# Reading a minibinder interface on ribosomal protein uL6

The target is large ribosomal subunit protein uL6 from Brucella abortus, and the binder is a three-helix miniprotein of 67 residues. All structures here are computed, and each change in binding reflects a model's assessment of the interface, not a measurement.

Target sequence: MSRIGKKPVPVPAGVTGSVEGQTVKAKGAKGELSFVVHDEVLVKMEDGAVRVDPRDQSKEARSKWGMSRTMISNIFVGVKDGFEKKLEISGVGYRAAMQGKNLQLSLGFSHEVVYDVPAGITVAVPKPTEIVVTGIDKQQVGQVAAEIREYRGPEPYKGKGVKYAGEKIVRKEGKKK

Starting design: ESELERIAREMRAMYRRLRALGLSGAALDQNMRFKQLELVLEYADSDDEEYEMYRFFKRVMAELRRQ

Predicted structure:
Amino acid sequence: MSRIGKKPVPVPAGVTGSVEGQTVKAKGAKGELSFVVHDEVLVKMEDGAVRVDPRDQSKEARSKWGMSRTMISNIFVGVKDGFEKKLEISGVGYRAAMQGKNLQLSLGFSHEVVYDVPAGITVAVPKPTEIVVTGIDKQQVGQVAAEIREYRGPEPYKGKGVKYAGEKIVRKEGKKK
Amino acid sequence: ESELERIAREMRAMYRRLRALGLSGAALDQNMRFKQLELVLEYADSDDEEYEMYRFFKRVMAELRRQ
């Protein structure tokens, strides 16, 4: 395994990256994040990049080592460009609108749904059938998108509901279009 | 130990570690989300499993914050 994972994670142009102890900090146009790297992984700044190595040859150290590189890359991308997840709404009368900073959904329930948008996340509704979730924290963007989809996920016959953009929905053939 | 019990144990261990390092508030939450992403990448085999894990993470975090 002598060459796996030896390449540092470069700090992108426009991002200020630093390492203090086990903490990797990143600051960019979209904001700033910090990530506490696992004790089983050695981390240091080296020539404009973050180098990570397993502390020892243990299974846990090697596993955390690979994951740490991914997480460091994610914080760099997040603070520079941000992350985005798009949702689509299908169904007659189903729609989204912004209510101040919060998201209002009409999904066929007896009441309107209001989703409280957490700090660090921006939700936009470019069209009544489109929801765009953005933020610098990849997990938070994904979780918010999933929470919004949860209110009424796509059903298998007509595909009515809230789905991720590009989501493959297995529909039952022969029912209708 | 069930898969969910293992996930909860890993979350509790990380929470305690982050608190011992002096993290609180937004910094603690950010790092717990990094741990949640790790667990999703390790354990979820489908979008439905990933979604159920998000719900589970929310319950575990609520328990941890009460303590």

The binder's first helix lies by the target's Val36, His38 and Asp39. Its second covers nonpolar target residues, including Phe35, Met67, Met71 and Ile75, and reaches Asp137 and Gln139. Its third runs along the target helix from Gln139 to Glu150. Each mutant is built on the running best, initially this design. All mutations are in the binder.

## Mutant 1: Tyr54His and Met61Arg

Tyr54, in the third helix, rests on the target's Gln139, Gly142, Gln143 and Ala146. Met61, further along, makes no stable contact.

This variant has lower predicted affinity than the running best and is set aside. The model cannot place it with confidence, so there are no new contacts to read. Either the smaller ring or the added charge could be responsible.

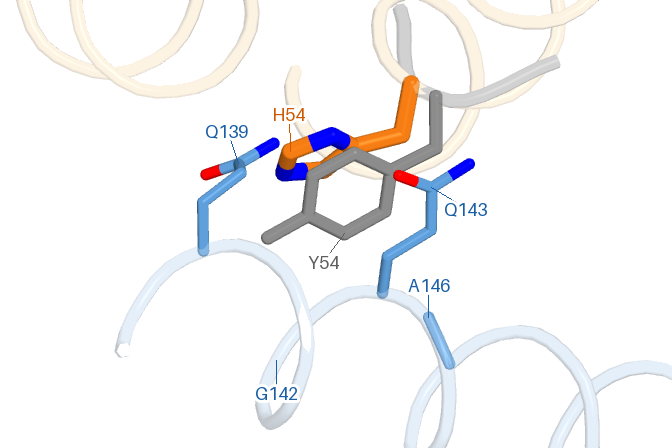
Tyr54His, overlaid on the earlier pose, by target Gln139, Gly142, Gln143 and Ala146, with the old side chain gray, the new one orange and target residues blue. Throughout, dashed lines are the polar contacts of just the one model drawn; the discussion ignores those that don't recur across predictions.

## Mutant 2: Gln36His and Tyr54Gln

Gln36, in the second helix, leans on the target's Gln139, which Tyr54 also touches.

Compared with the running best, the variant's predicted binding is judged worse, and it is dropped. No reliable pose emerges. Glutamine may cover the target helix less well than a flat ring, but the two mutations cannot be separated.

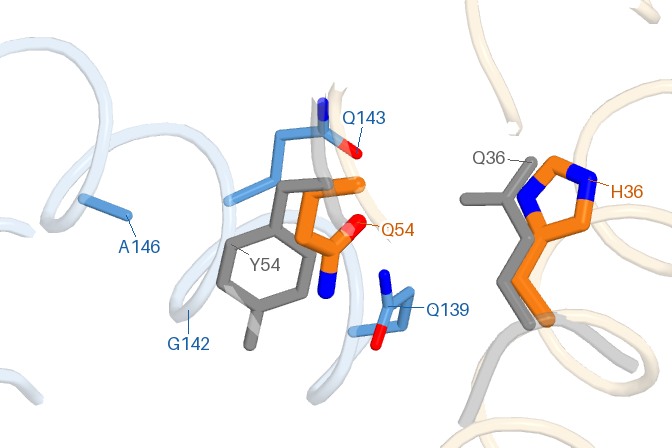
Tyr54Gln and Gln36His near target Gln139, Gly142, Gln143 and Ala146.

## Mutant 3: Leu18Pro and Lys35Arg

Leu18, in the first helix, contacts the target's Val36. Lys35, in the second, sits near a like charge, the target's Lys64.

In predicted binding, the running best holds a large advantage and stays. The mutant's placement is uncertain. Proline lacks the amide hydrogen a helix needs, making it the likelier culprit, while arginine retains the positive charge.

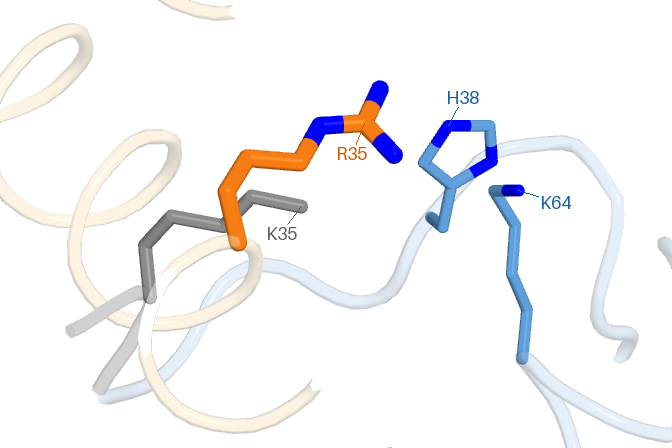
Lys35Arg with target His38 and Lys64.

## Mutant 4: Asn31Gln and Glu38Tyr

Both positions are in the second helix. Asn31 touches the target's Val36 and hydrogen-bonds to its backbone, while Glu38 lies against the target's Met67 and Met71.

The variant's predicted affinity is higher, and it becomes the running best. The longer Gln31 hydrogen-bonds to the target backbone at both Ser34 and Val36, and rests on Phe35 and Val36. Tyr38 sits on Met67, and the binder's Arg55 now packs against its partner, Glu150. An amide suits an exposed strand edge, and a ring suits methionine better than a carboxylate does, so either mutation may contribute.

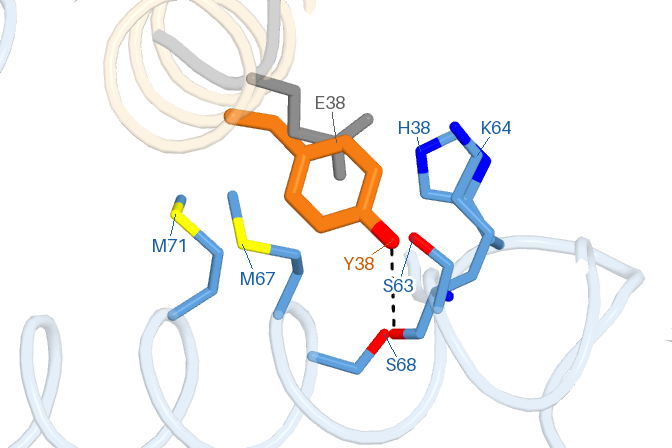
Glu38Tyr among target His38, Ser63, Lys64, Met67, Ser68 and Met71.

## Mutant 5: Arg33Asn and Tyr54Phe

Arg33, in the second helix, forms a salt bridge with the target's Asp137 and lies along Gln139 and Gln140. Tyr54 keeps its packing and now has a backbone hydrogen bond with the target's Gln143.

Set against the running best, this variant is judged far worse in predicted binding and is discarded. It has no dependable pose. Asparagine cannot form the salt bridge and phenylalanine lacks the hydroxyl, and either loss could matter.

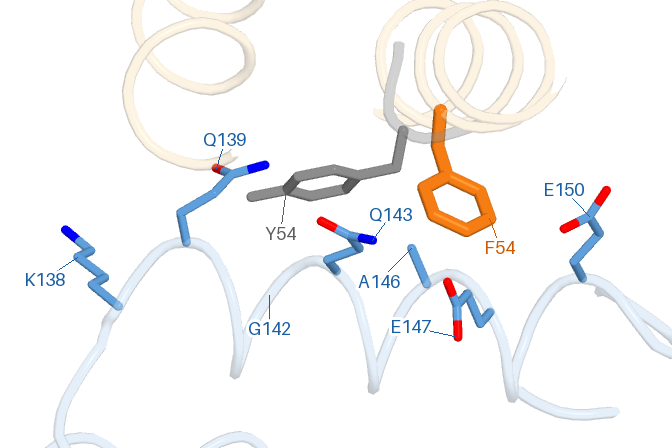
Tyr54Phe beside the target helix, including Gln139, Gly142, Gln143 and Ala146.

## Mutant 6: Leu4Tyr and Tyr54His

Leu4, early in the first helix, has no lasting contact with the target. Tyr54 still covers the target's Gln139, Gly142, Gln143 and Ala146.

The predicted advantage goes to the variant by a wide margin, and both mutations are kept. His54 hydrogen-bonds to Gln139 and still lies on Gly142, Gln143 and Ala146, although the binder's Leu37 loses touch with Gln139. Tyr4 makes no steady contact.

A compact polar ring plausibly fits this shallow patch. Yet mutant 1 also carried His54, with a different companion mutation and background, so the benefit may depend on context, and Tyr4 may act indirectly.

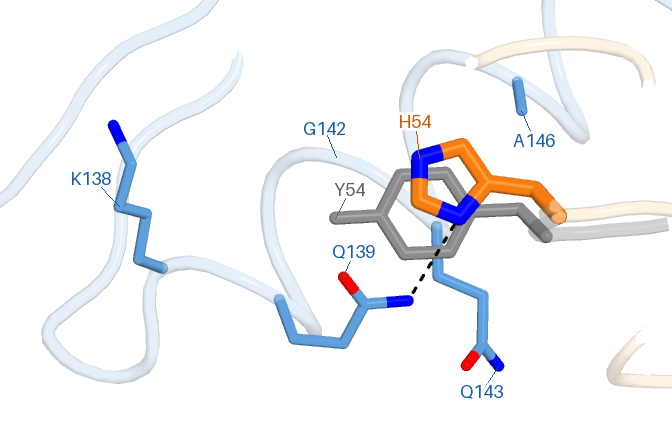
Tyr54His with target Lys138, Gln139, Gly142, Gln143 and Ala146.

## Mutant 7: Phe34Leu

Phe34, in the second helix, nestles against the target's Ser34, Phe35, Met71 and Ile75.

The variant has far lower predicted affinity than the running best and is rejected. The model finds no convincing pose. This lone mutation shows that hydrophobic character is not enough here: the patch probably needs the breadth of an aromatic ring.

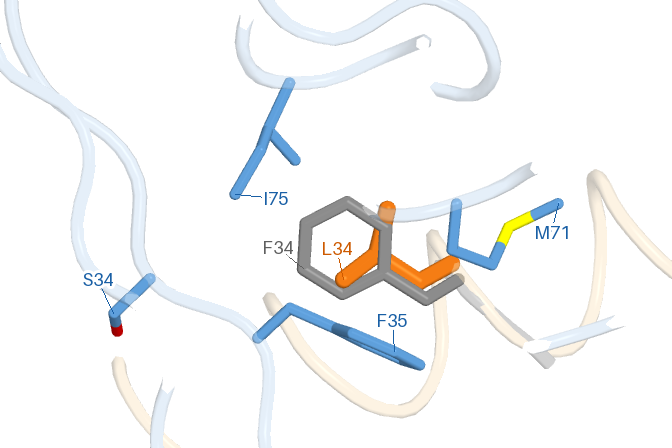
Phe34Leu, overlaid on the earlier pose, with target Ser34, Phe35, Met71 and Ile75.

## Mutant 8: Arg55His

Arg55, in the third helix, lies against the target's Glu150 and forms a salt bridge with it.

Its histidine variant is judged worse in predicted binding, so arginine stays. His55 only grazes Glu150. Being shorter and mostly uncharged, it probably cannot replace the ion pair.

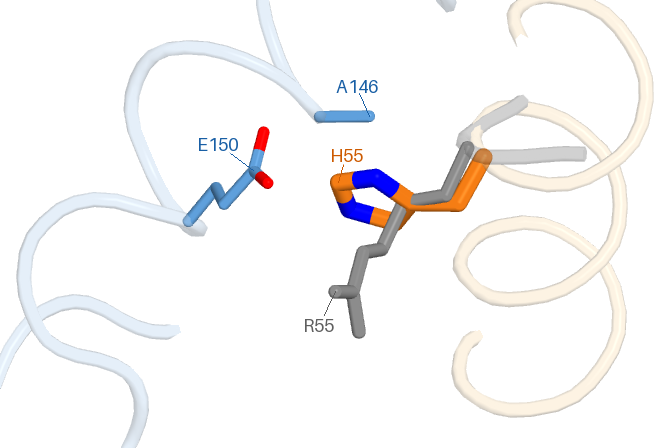
Arg55His near target Ala146 and Glu150.

## Mutant 9: Asp48Glu and Tyr51Asp

In the third helix, Asp48 pairs with the target's Arg149 while sitting near the like-charged Glu167. Tyr51 spreads across the target's Ala146, Arg149, Glu150 and Tyr164.

Predicted binding strongly favors the running best, which is retained. Glu48 has no stable partner. Asp51 takes over the salt bridge to Arg149 and hydrogen-bonds to Tyr164, but leaves Ala146 and Glu150, and the binder's Arg55 loses its salt bridge. The new polar bonds apparently do not repay these losses.

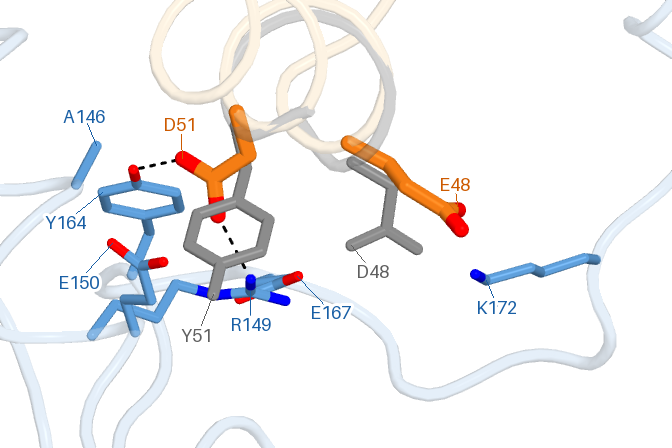
Tyr51Asp and Asp48Glu with target residues including Ala146, Arg149, Glu150, Tyr164 and Glu167.

## Mutant 10: Tyr51Asp and His54Ala

Tyr51 and His54 lie a turn apart and both touch the target's Ala146. His54 also supplies the hydrogen bond to Gln139.

Predicted affinity is far lower than for the running best, and the variant is set aside. Its position on the target is unresolved. Removing both rings probably strips much of the third helix's packing surface, though their shares are unknown.

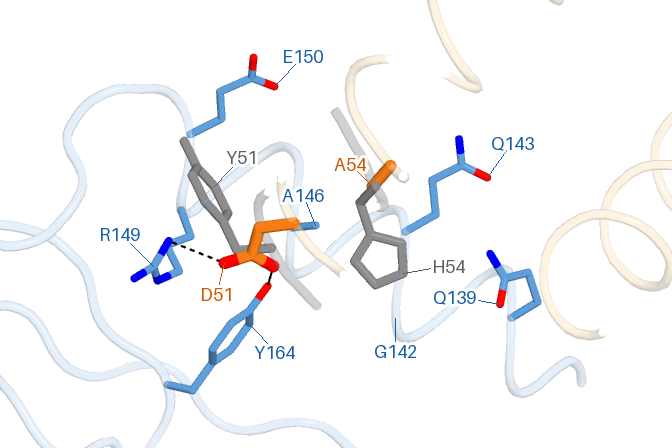
Tyr51Asp and His54Ala facing target Gln139, Gly142, Gln143, Ala146, Arg149, Glu150 and Tyr164.

## Mutant 11: Met14Glu

Met14, in the first helix, only brushes the target's His38.

Against the running best, the variant's predicted binding is judged better, and Glu14 is carried forward. It touches His38 just as lightly, so the contacts do not explain the gain.

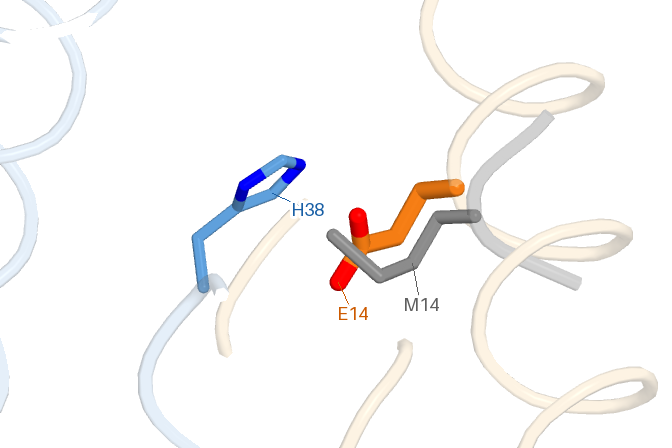
Met14Glu beside target His38.

## Mutant 12: Arg17Phe and Tyr51Pro

Arg17, in the first helix, now rests on the target's His38. Tyr51 still spans the target's Ala146, Arg149, Glu150 and Tyr164.

The running best has a large predicted advantage and remains in place. Phe17 contacts Val36 as well as His38. Pro51 keeps Ala146 and Glu150 but misses Arg149 and Tyr164, and the binder's Asp48 moves out of range of Arg149 and Glu167. The lost ring and a distorted helix are plausible causes, though Phe17 cannot be cleared.

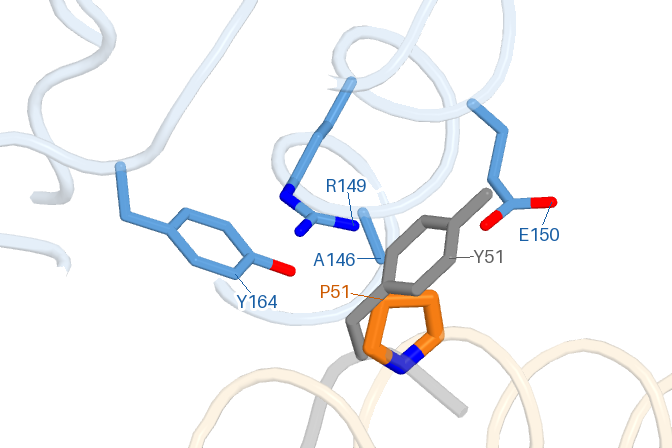
Tyr51Pro with target Ala146, Arg149, Glu150 and Tyr164.

## Mutant 13: Phe57Met

Phe57, in the third helix, makes only glancing contact with the target's Gln139.

The variant's predicted affinity is similar to that of the running best, so Phe57 stays. Met57 is equally peripheral, suggesting that the interface asks little of this ring.

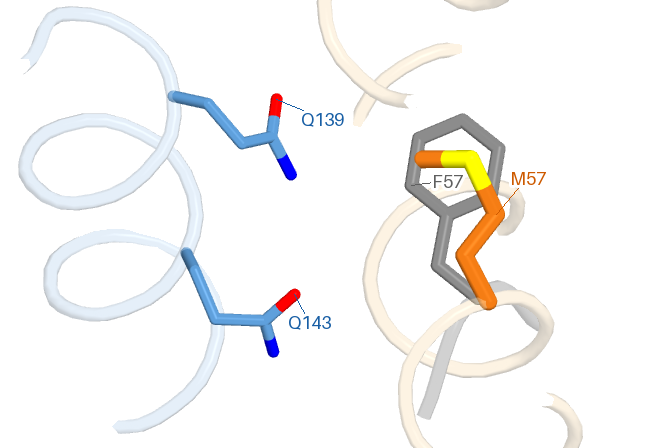
Phe57Met near target Gln139 and Gln143.

## Mutant 14: Leu21Met and Phe34Ala

Leu21, in the first helix, skims the target's Val36. Phe34 occupies the patch formed by the target's Ser34, Phe35, Met71 and Ile75.

This variant is judged far worse than the running best in predicted binding and is dropped. Met21 settles onto Val36, but Ala34 reaches only Phe35. Given mutant 7, the missing ring is the likely cause.

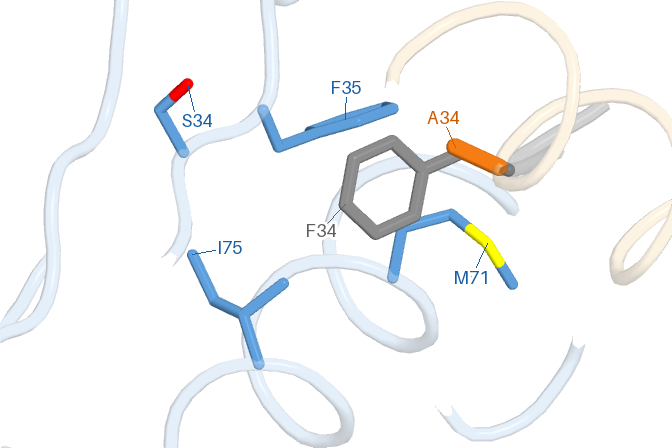
Phe34Ala with target Ser34, Phe35, Met71 and Ile75.

## Mutant 15: Leu21Lys and Asp48Thr

Leu21 lies at the fringe of the target's Val36, and Asp48 holds its salt bridge to the target's Arg149.

The predicted advantage lies heavily with the running best, which is unchanged. Lys21 gains a salt bridge to the target's Asp39, while Thr48 loses Arg149 and only brushes Glu167 and Lys168. This may be a poor exchange of ion pairs, or lysine may disturb the binder's own packing.

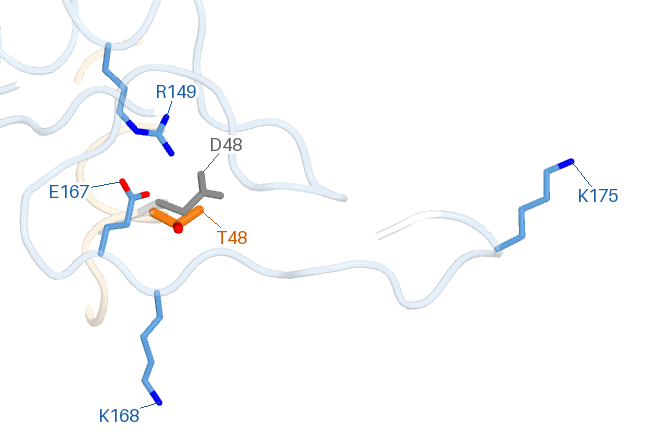
Asp48Thr among target Arg149, Glu167, Lys168 and Lys175.

## The resulting design

The overall best is mutant 11, which carries Leu4Tyr, Met14Glu, Asn31Gln, Glu38Tyr and Tyr54His. Its interface is modelled with confidence, and its predicted binding is far better than that of the start.

Final sequence: ESEYERIAREMRAEYRRLRALGLSGAALDQQMRFKQLYLVLEYADSDDEEYEMHRFFKRVMAELRRQ

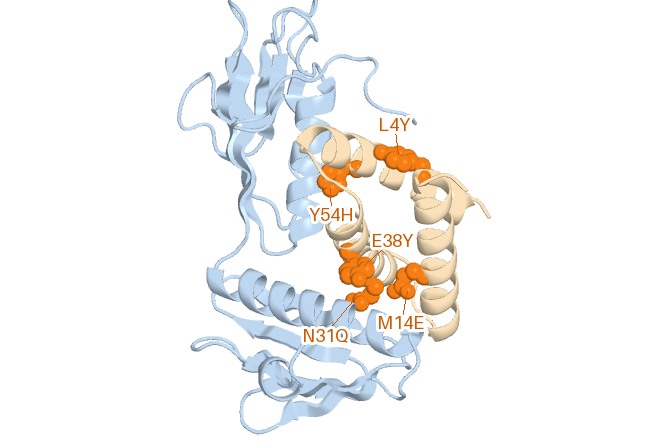
The whole final complex, with the target pale blue, the binder pale orange and side chains that differ from the start as orange spheres.

## What this target wants

On the binder's second helix, the predictions favor a broad aromatic ring at position 34, against the target's Phe35, Met71 and Ile75. They also favor, as a pair, Gln31 bonding to the target's strand backbone and Tyr38 covering its methionines.

On the third helix, they favor a long cation at 55 for the target's Glu150, with Tyr51 reaching Arg149 and Tyr164 and a small polar ring, His54, beside Gln139. The binder's Arg33, Asp48, Glu50 and Lys58 pair with the target's Asp137, Arg149, Lys85 and Glu147, respectively. Of all these, only positions 34 and 55 were tested alone. At the rim, Glu14 is favored for unclear reasons, and position 57 accepts methionine.

The predictions argue against shrinking the side chains at 34 and 51, placing proline within these helices, and giving up established packing or ion pairs for a new contact elsewhere.